The starting design was an antibody Fv set against the strands and adjoining loops of its target, an SRPBCC family protein from Mycolicibacterium.

Target sequence: MAHVEATALVDRNIDELWREIGPFHAVAEWHPMLARVEGSGDEIGALRAAETRDNQHQVERLIALNPEDHRYRYEIMSTDMPVDHYVGDFSARPEDGQHSTVIWSADFEVTAGDETEVASMVRRFLASGVENLARRYA

Starting design: VH: QVQLVQSGAEVKKPGASVKVSCKAFGYTFTSYYIHWVRQAPGQGLEWVGWINPDSGDTNYAQKFQGRVTMTRDTSISTAYMELSRLRSDDTAVYYCARERSNKTGLDIWGQGTMVTVSS VL: DIQMTQSPSSVSASVGDRVTIACRASESIMRVLNWYQQRPGKAPQLLIYAASNLQSGVPSRFSGSGSGTDFTLTINSLQPEDFATYYCQQMLFLPATFGGGTKLEIK

All structures and outcomes here were predicted by computer, not measured. Antibody residues are marked HC (heavy chain) or LC (light chain) and numbered sequentially along each chain; unmarked residues belong to the target.

HC Glu99, in CDR-H3, formed a salt bridge with Arg61 and lay against Met77, whose backbone hydrogen-bonded to that of HC Lys103. HC Tyr33 rested on Arg61, and HC Trp50 on Gly45. In CDR-L1, LC Met30 covered Arg36, Glu38, Ala49, Ala50 and Glu51, while LC Arg31 reached His57 and Asp80. CDR-L3 lay along Glu38 to Ser40.

The first trial made two CDR-L3 swaps, LC p.Met91Ile and LC p.Phe93Arg, which were predicted to stabilize the complex. LC residue 91 only grazed Leu47 in either form. LC Phe93 had rested on Gly39 and Ser40, whereas the arginine formed a salt bridge with Glu38 and a hydrogen bond to the Gly39 backbone, plausibly a better match for this polar patch. The variant became the working design.

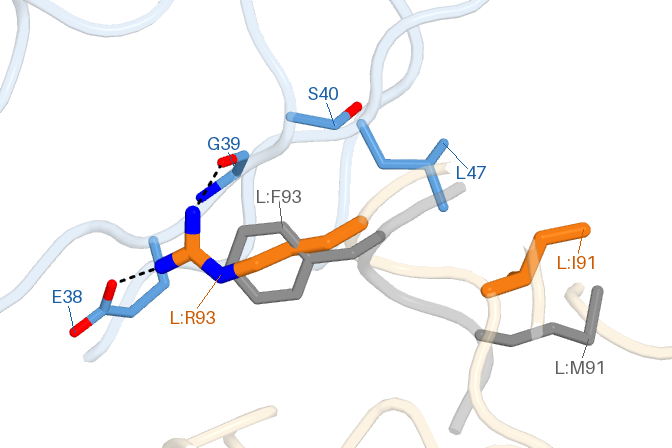
LC p.Phe93Arg and LC p.Met91Ile beside Glu38, Gly39, Ser40 and Leu47, with old side chains gray, new ones orange and target residues blue. Only one of the repeated predictions is pictured each time, with dashes for its possible hydrogen bonds; only those that persist from model to model count as bonds in the text.

Trial 2 combined HC p.Asn102Arg, HC p.Lys103His, LC p.Met30Val and LC p.Ile91Leu, and the prediction was a greatly destabilized complex. HC Asn102 had touched His85, HC Lys103 had bonded to Met77, and LC Met30 had spread across the strands. The variant could not be placed reliably, so its contacts were unknown, and it was dropped.

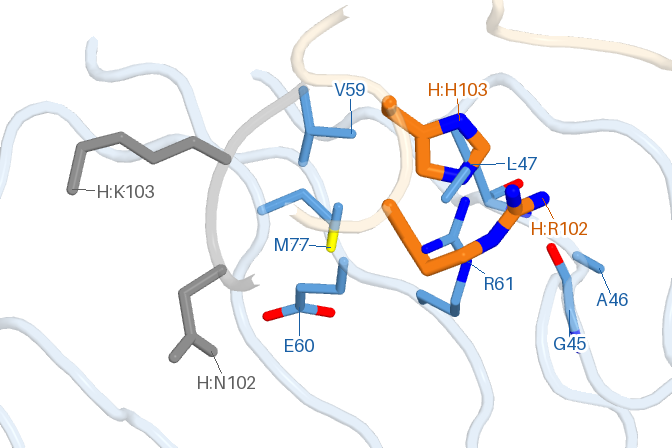
HC p.Asn102Arg and HC p.Lys103His, laid onto the earlier pose, with Val59, Arg61 and Met77.

In trial 3, HC p.Asn102Gly with LC p.Met30Leu was predicted to destabilize the complex. Glycine gave up the His85 contact and merely brushed Ile76 to Ser78. Leucine, shorter than methionine, kept most of the old footprint but missed Glu51. Either loss may have mattered, and the pair was set aside.

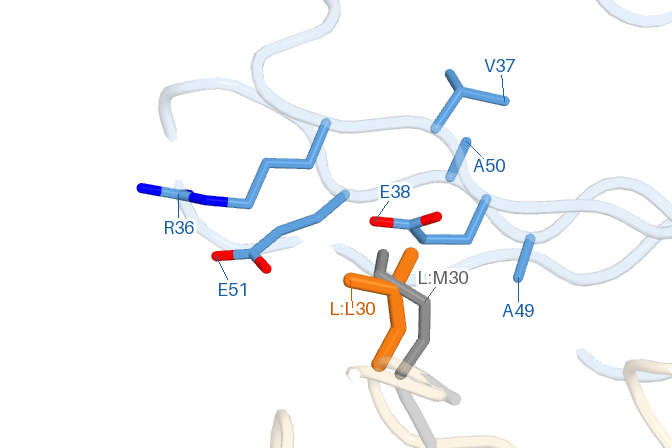
LC p.Met30Leu among Arg36, Glu38, Ala49, Ala50 and Glu51.

HC p.Asp57Gln and HC p.Thr104Asn followed in trial 4, with a large predicted destabilization. HC Asp57, in CDR-H2, had scarcely reached Ile44, but HC Thr104 had both packed against Met77 and bonded to its backbone. That made the second swap the likelier cause, although no dependable pose emerged to confirm it. Neither was kept.

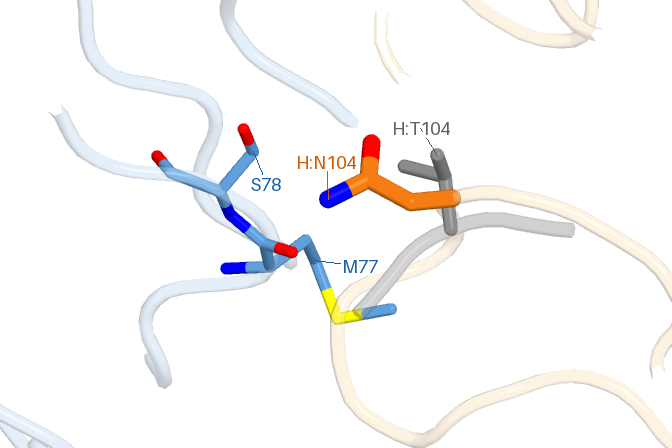
HC p.Thr104Asn, superimposed on the earlier pose, near Met77 and Ser78.

Trial 5 introduced HC p.Trp50Ile, LC p.Arg31Asn, LC p.Ile91Phe and LC p.Arg93Thr, a set predicted to destabilize the complex severely. It removed the broad ring over Gly45 and the arginines that had paired with Asp80 and Glu38. The rejected variant had no trustworthy placement, and these effects could not be separated.

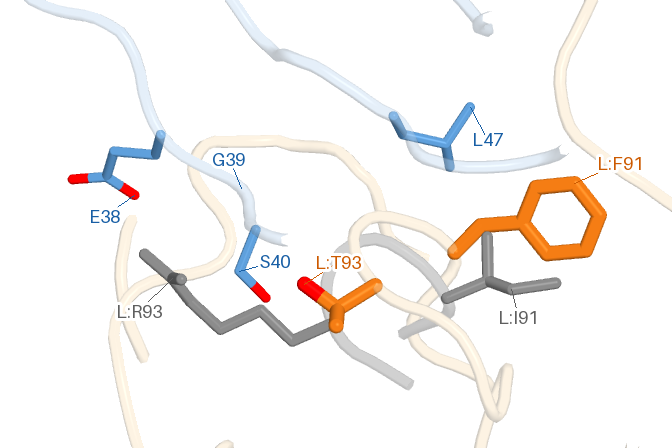
LC p.Arg93Thr and LC p.Ile91Phe with Glu38, Gly39, Ser40 and Leu47.

With HC p.Asn102Ile, LC p.Arg31Asn, LC p.Arg93Phe and LC p.Leu94Lys, trial 6 left predicted stability about the same. The salt bridges to Asp80 and Glu38 disappeared, as did the packing on His85. However, LC Phe93 lay along Glu38 to Ser40, and LC Lys94 gained a salt bridge to Glu43 and a backbone hydrogen bond to Ser40. Gains apparently offset losses, and the working design stood.

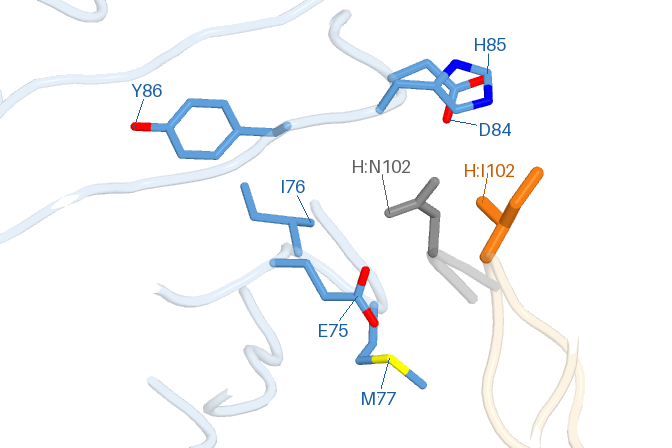
HC p.Asn102Ile near Met77, Asp84 and His85.

Trial 7 paired HC p.Asn102Gly with HC p.Lys103Leu and was predicted neither to stabilize nor to destabilize the complex appreciably. Glycine traded His85 for a backbone hydrogen bond with Ser78. Leucine touched Ser78 and preserved the bond to Met77, which used only main-chain atoms, though HC Thr104 lost its own. The swaps were not adopted.

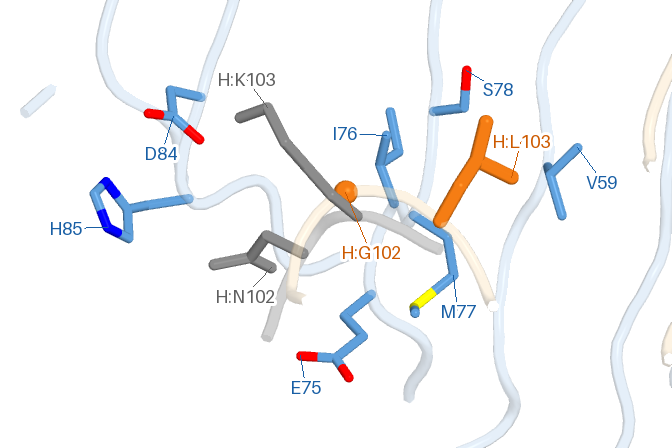
HC p.Asn102Gly and HC p.Lys103Leu beside Met77, Ser78 and His85.

Trial 8 brought HC p.Ser101His, HC p.Thr104Val, LC p.Arg93His and LC p.Leu94Thr, together predicted to stabilize the complex. HC Ser101 had lacked a steady partner, but the larger histidine packed against Glu75 and hydrogen-bonded to it, a plausible source of the gain. HC Val104, shaped like threonine, retained the Met77 contacts. LC His93 kept the Gly39 bond without the Glu38 salt bridge, and LC residue 94 still only skimmed Ser40. All four entered the working design.

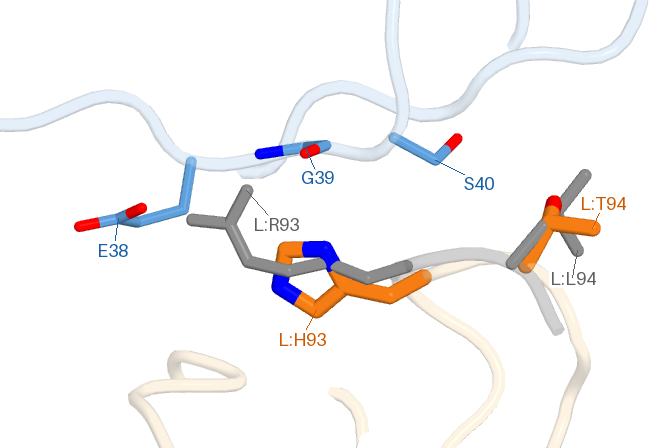
LC p.Arg93His and LC p.Leu94Thr along Glu38, Gly39 and Ser40.

For HC p.Arg100Lys, HC p.Asn102Val, HC p.Val104Thr and LC p.Leu92Tyr in trial 9, the computed result was a strongly destabilized complex. HC Asn102 had hydrogen-bonded to Asp84, and LC Leu92 had nestled among Glu38, Gly39, Leu47 and Ala49. Tyrosine may have been too bulky there, but the pose was too uncertain to tell. The set was discarded.

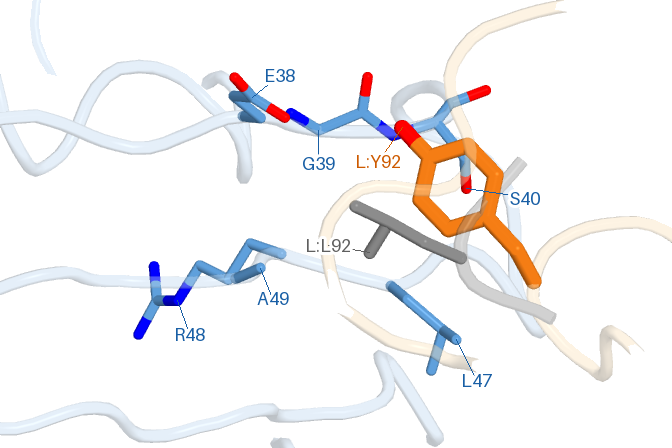
LC p.Leu92Tyr among Glu38, Gly39, Leu47 and Ala49.

Trial 10 tested HC p.Tyr33Ile, HC p.Glu99Asp, HC p.Lys103Ser and LC p.His93Asn, which were predicted to destabilize the complex greatly. The Arg61 contacts survived, HC Ser103 still bonded to Met77, and LC Asn93 bonded to Ser40 instead of Gly39. Yet the shorter HC Asp99 no longer packed against Met77, and HC Val104 and LC Leu92 lost backbone hydrogen bonds. Keeping the salt bridge was evidently not enough, and the working design stayed.

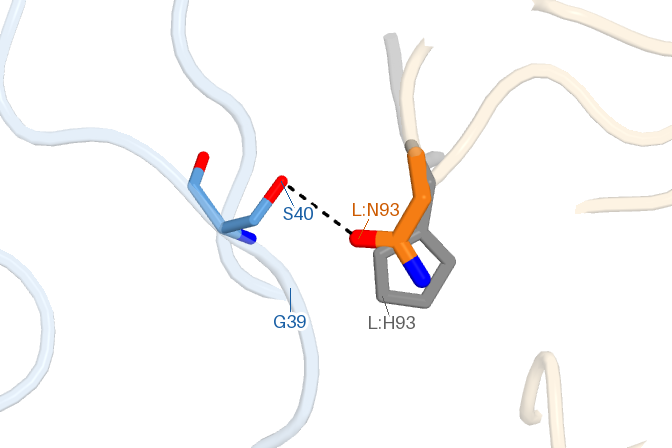
LC p.His93Asn beside Gly39 and Ser40.

In trial 11, HC p.Arg100Asn, HC p.Asn102Gly, LC p.Met30Leu and LC p.Asn53Lys were predicted to stabilize the complex greatly. Neither HC Asn100 nor LC Lys53, in CDR-L2, held a steady contact, while the glycine lost Asp84 and the leucine lost Glu51. Elsewhere, the backbone bonds to Met77 gave way and new packing appeared: HC His101 on Met77, HC Val104 on Val59 and LC Ser28 on Glu38. This suggested that the loops had resettled. All four were carried forward, including the pair that had fared poorly in trial 3, a reminder to judge swaps in context.

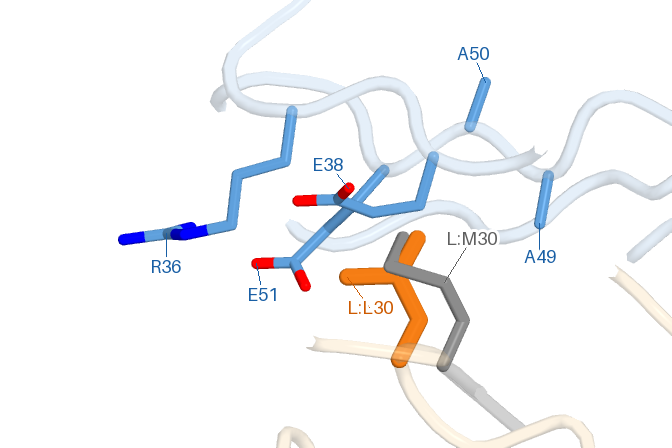
LC p.Met30Leu with Arg36, Glu38, Ala49, Ala50 and Glu51.

Trial 12 comprised HC p.Asp57Asn, LC p.Ser28Asp, LC p.Val32Ala and LC p.His93Phe, and it sharply destabilized the modelled complex. LC Asp28 paired with Arg36 but brought its negative charge close to Glu38. LC Phe93 could not supply the histidine's hydrogen bond to Ser40, and LC Ala32 lost faint contacts with Ala49 and Val59. These costs may have outweighed gains such as a salt bridge from LC Lys53 to Asp80. Nothing was retained.

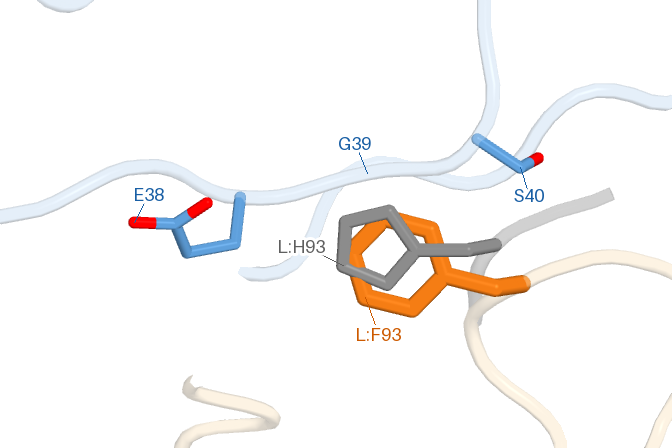
LC p.His93Phe next to Glu38, Gly39 and Ser40.

HC p.His101Ile, LC p.Leu30Tyr, LC p.Arg31His and LC p.His93Ser made up trial 13, predicted to be heavily destabilizing. Every replaced residue had engaged the target, including HC His101 at Glu75 to Met77 and LC Leu30 around Ala49. Disturbing both chains' footholds may have been too much, but no reliable pose was available, and the variant was abandoned.

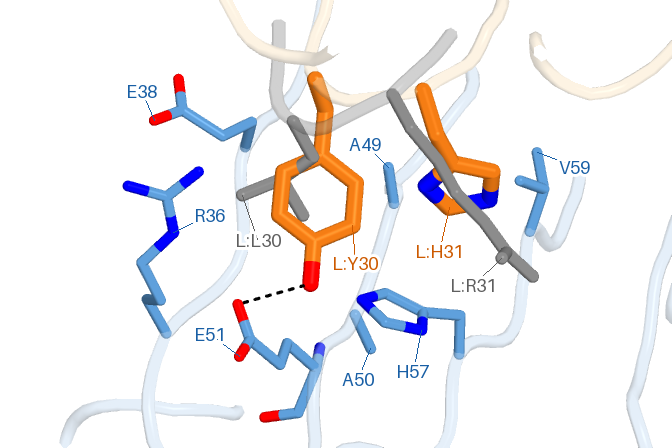
LC p.Leu30Tyr and LC p.Arg31His with Arg36, Glu38, Ala49 and His57.

Trial 14 applied LC p.Ser28Lys, LC p.Leu30Val, LC p.His93Ser and LC p.Thr94Tyr, which were predicted to destabilize the complex. The smaller valine touched only Glu38, and the lysine put a positive charge near Arg36. LC Ser93 still bonded to Ser40, and LC Tyr94 reached Gly45 and Arg61, but these contacts apparently did not compensate. The working design was unchanged.

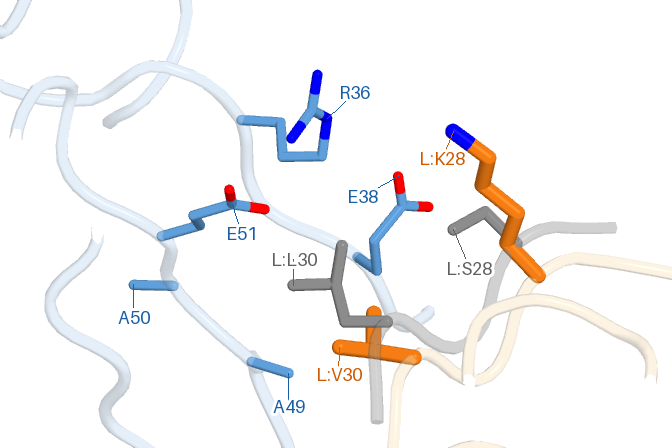
LC p.Leu30Val and LC p.Ser28Lys near Arg36, Glu38 and Ala49.

In trial 15, HC p.Tyr32His and LC p.Ile29Leu stabilized the predicted complex. Neither position, in CDR-H1 and CDR-L1 respectively, touched the target steadily before or after. HC His101 regained its hydrogen bond to Glu75, hinting at an indirect effect that the contacts did not otherwise explain. Both swaps were kept.

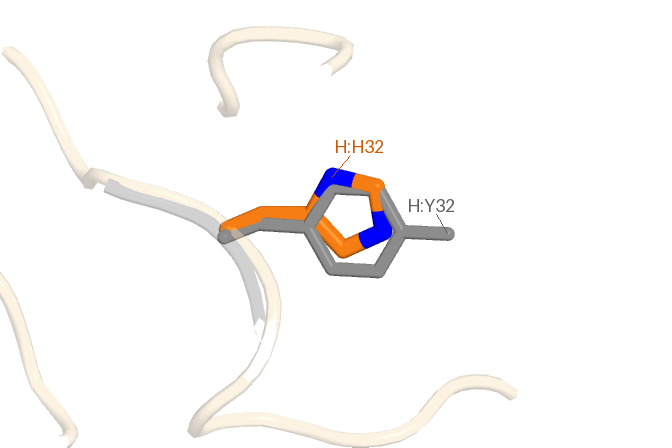
HC p.Tyr32His, with no target residue close enough to be drawn.

Trial 16 joined HC p.Glu99Thr to LC p.Leu30His, for a large predicted destabilization. Threonine removed the charge that had paired with Arg61, and histidine put a polar ring where leucine had covered Ala49 and Ala50. Either could have been costly, but the pose was unresolved. Both were dropped.

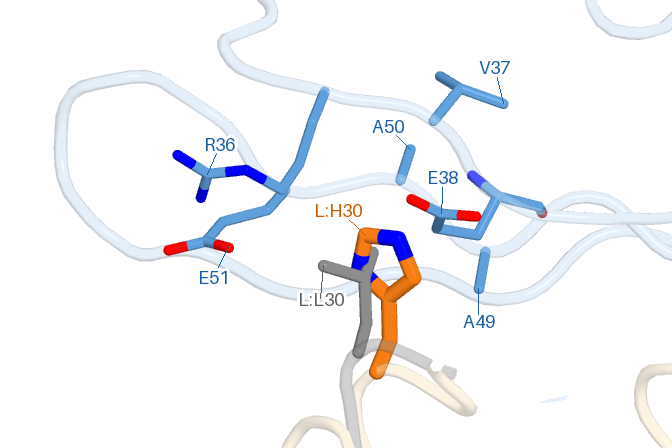
LC p.Leu30His among Arg36, Glu38, Ala49 and Ala50.

LC p.Arg31Asp and LC p.Ile91Asp, in trial 17, were predicted to destabilize the complex substantially. LC Asp31 still contacted His57, and LC Asp91 still grazed Leu47, but HC His101 lost its grip on Glu75 and Met77. Added negative charge may have suited neither the largely acidic surface nor the nonpolar Leu47, and the pair was rejected.

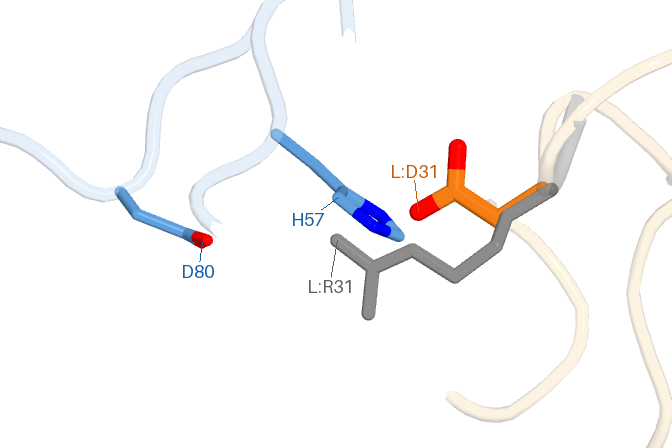
LC p.Arg31Asp with His57 and Asp80.

The best design overall was therefore the working design from trial 15, predicted to form a far more stable complex than the start, with a confidently modelled interface. Its HC carried p.Tyr32His, p.Arg100Asn, p.Ser101His, p.Asn102Gly and p.Thr104Val. Its LC carried p.Ile29Leu, p.Met30Leu, p.Asn53Lys, p.Met91Ile, p.Phe93His and p.Leu94Thr.

Final design: VH: QVQLVQSGAEVKKPGASVKVSCKAFGYTFTSHYIHWVRQAPGQGLEWVGWINPDSGDTNYAQKFQGRVTMTRDTSISTAYMELSRLRSDDTAVYYCARENHGKVGLDIWGQGTMVTVSS VL: DIQMTQSPSSVSASVGDRVTIACRASESLLRVLNWYQQRPGKAPQLLIYAASKLQSGVPSRFSGSGSGTDFTLTINSLQPEDFATYYCQQILHTPATFGGGTKLEIK

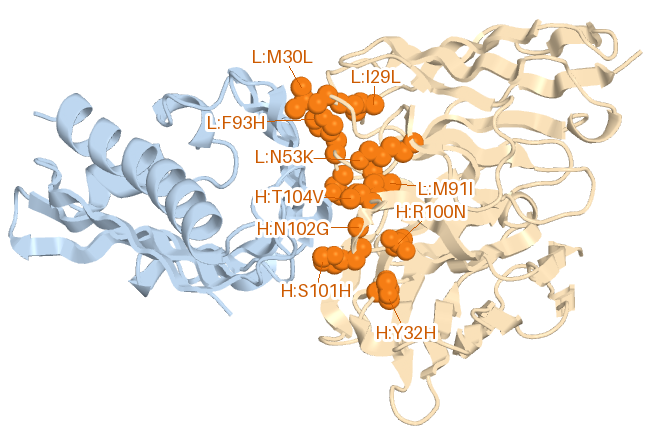
The final complex, with the target pale blue, the binder pale orange and side chains that differ from the start as orange spheres.

Because swaps always came in groups, the preferences at single positions remained inferences. On the heavy chain, the predictions favored a long acidic side chain, HC Glu99, opposite Arg61, with aromatic HC Tyr33 on the same arginine and HC Trp50 over Gly45. They also favored HC His101, able both to pack and to hydrogen-bond at Glu75, and compact HC Val104 against Val59 and Met77. On the light chain, they favored medium-sized aliphatic residues, LC Leu30 and LC Leu92, around Ala49, and a hydrogen-bonding residue such as LC His93 at Gly39 and Ser40. LC Arg31 remained against His57, though one neutral variant did without it.

The predictions went against designs that shortened HC Glu99, put valine or a ring at LC position 30, enlarged LC Leu92, or made LC positions 31 and 91 acidic. They also preferred small, neutral LC Ser28, since beside Arg36 and Glu38 a charge of either sign met a neighbor of its own kind.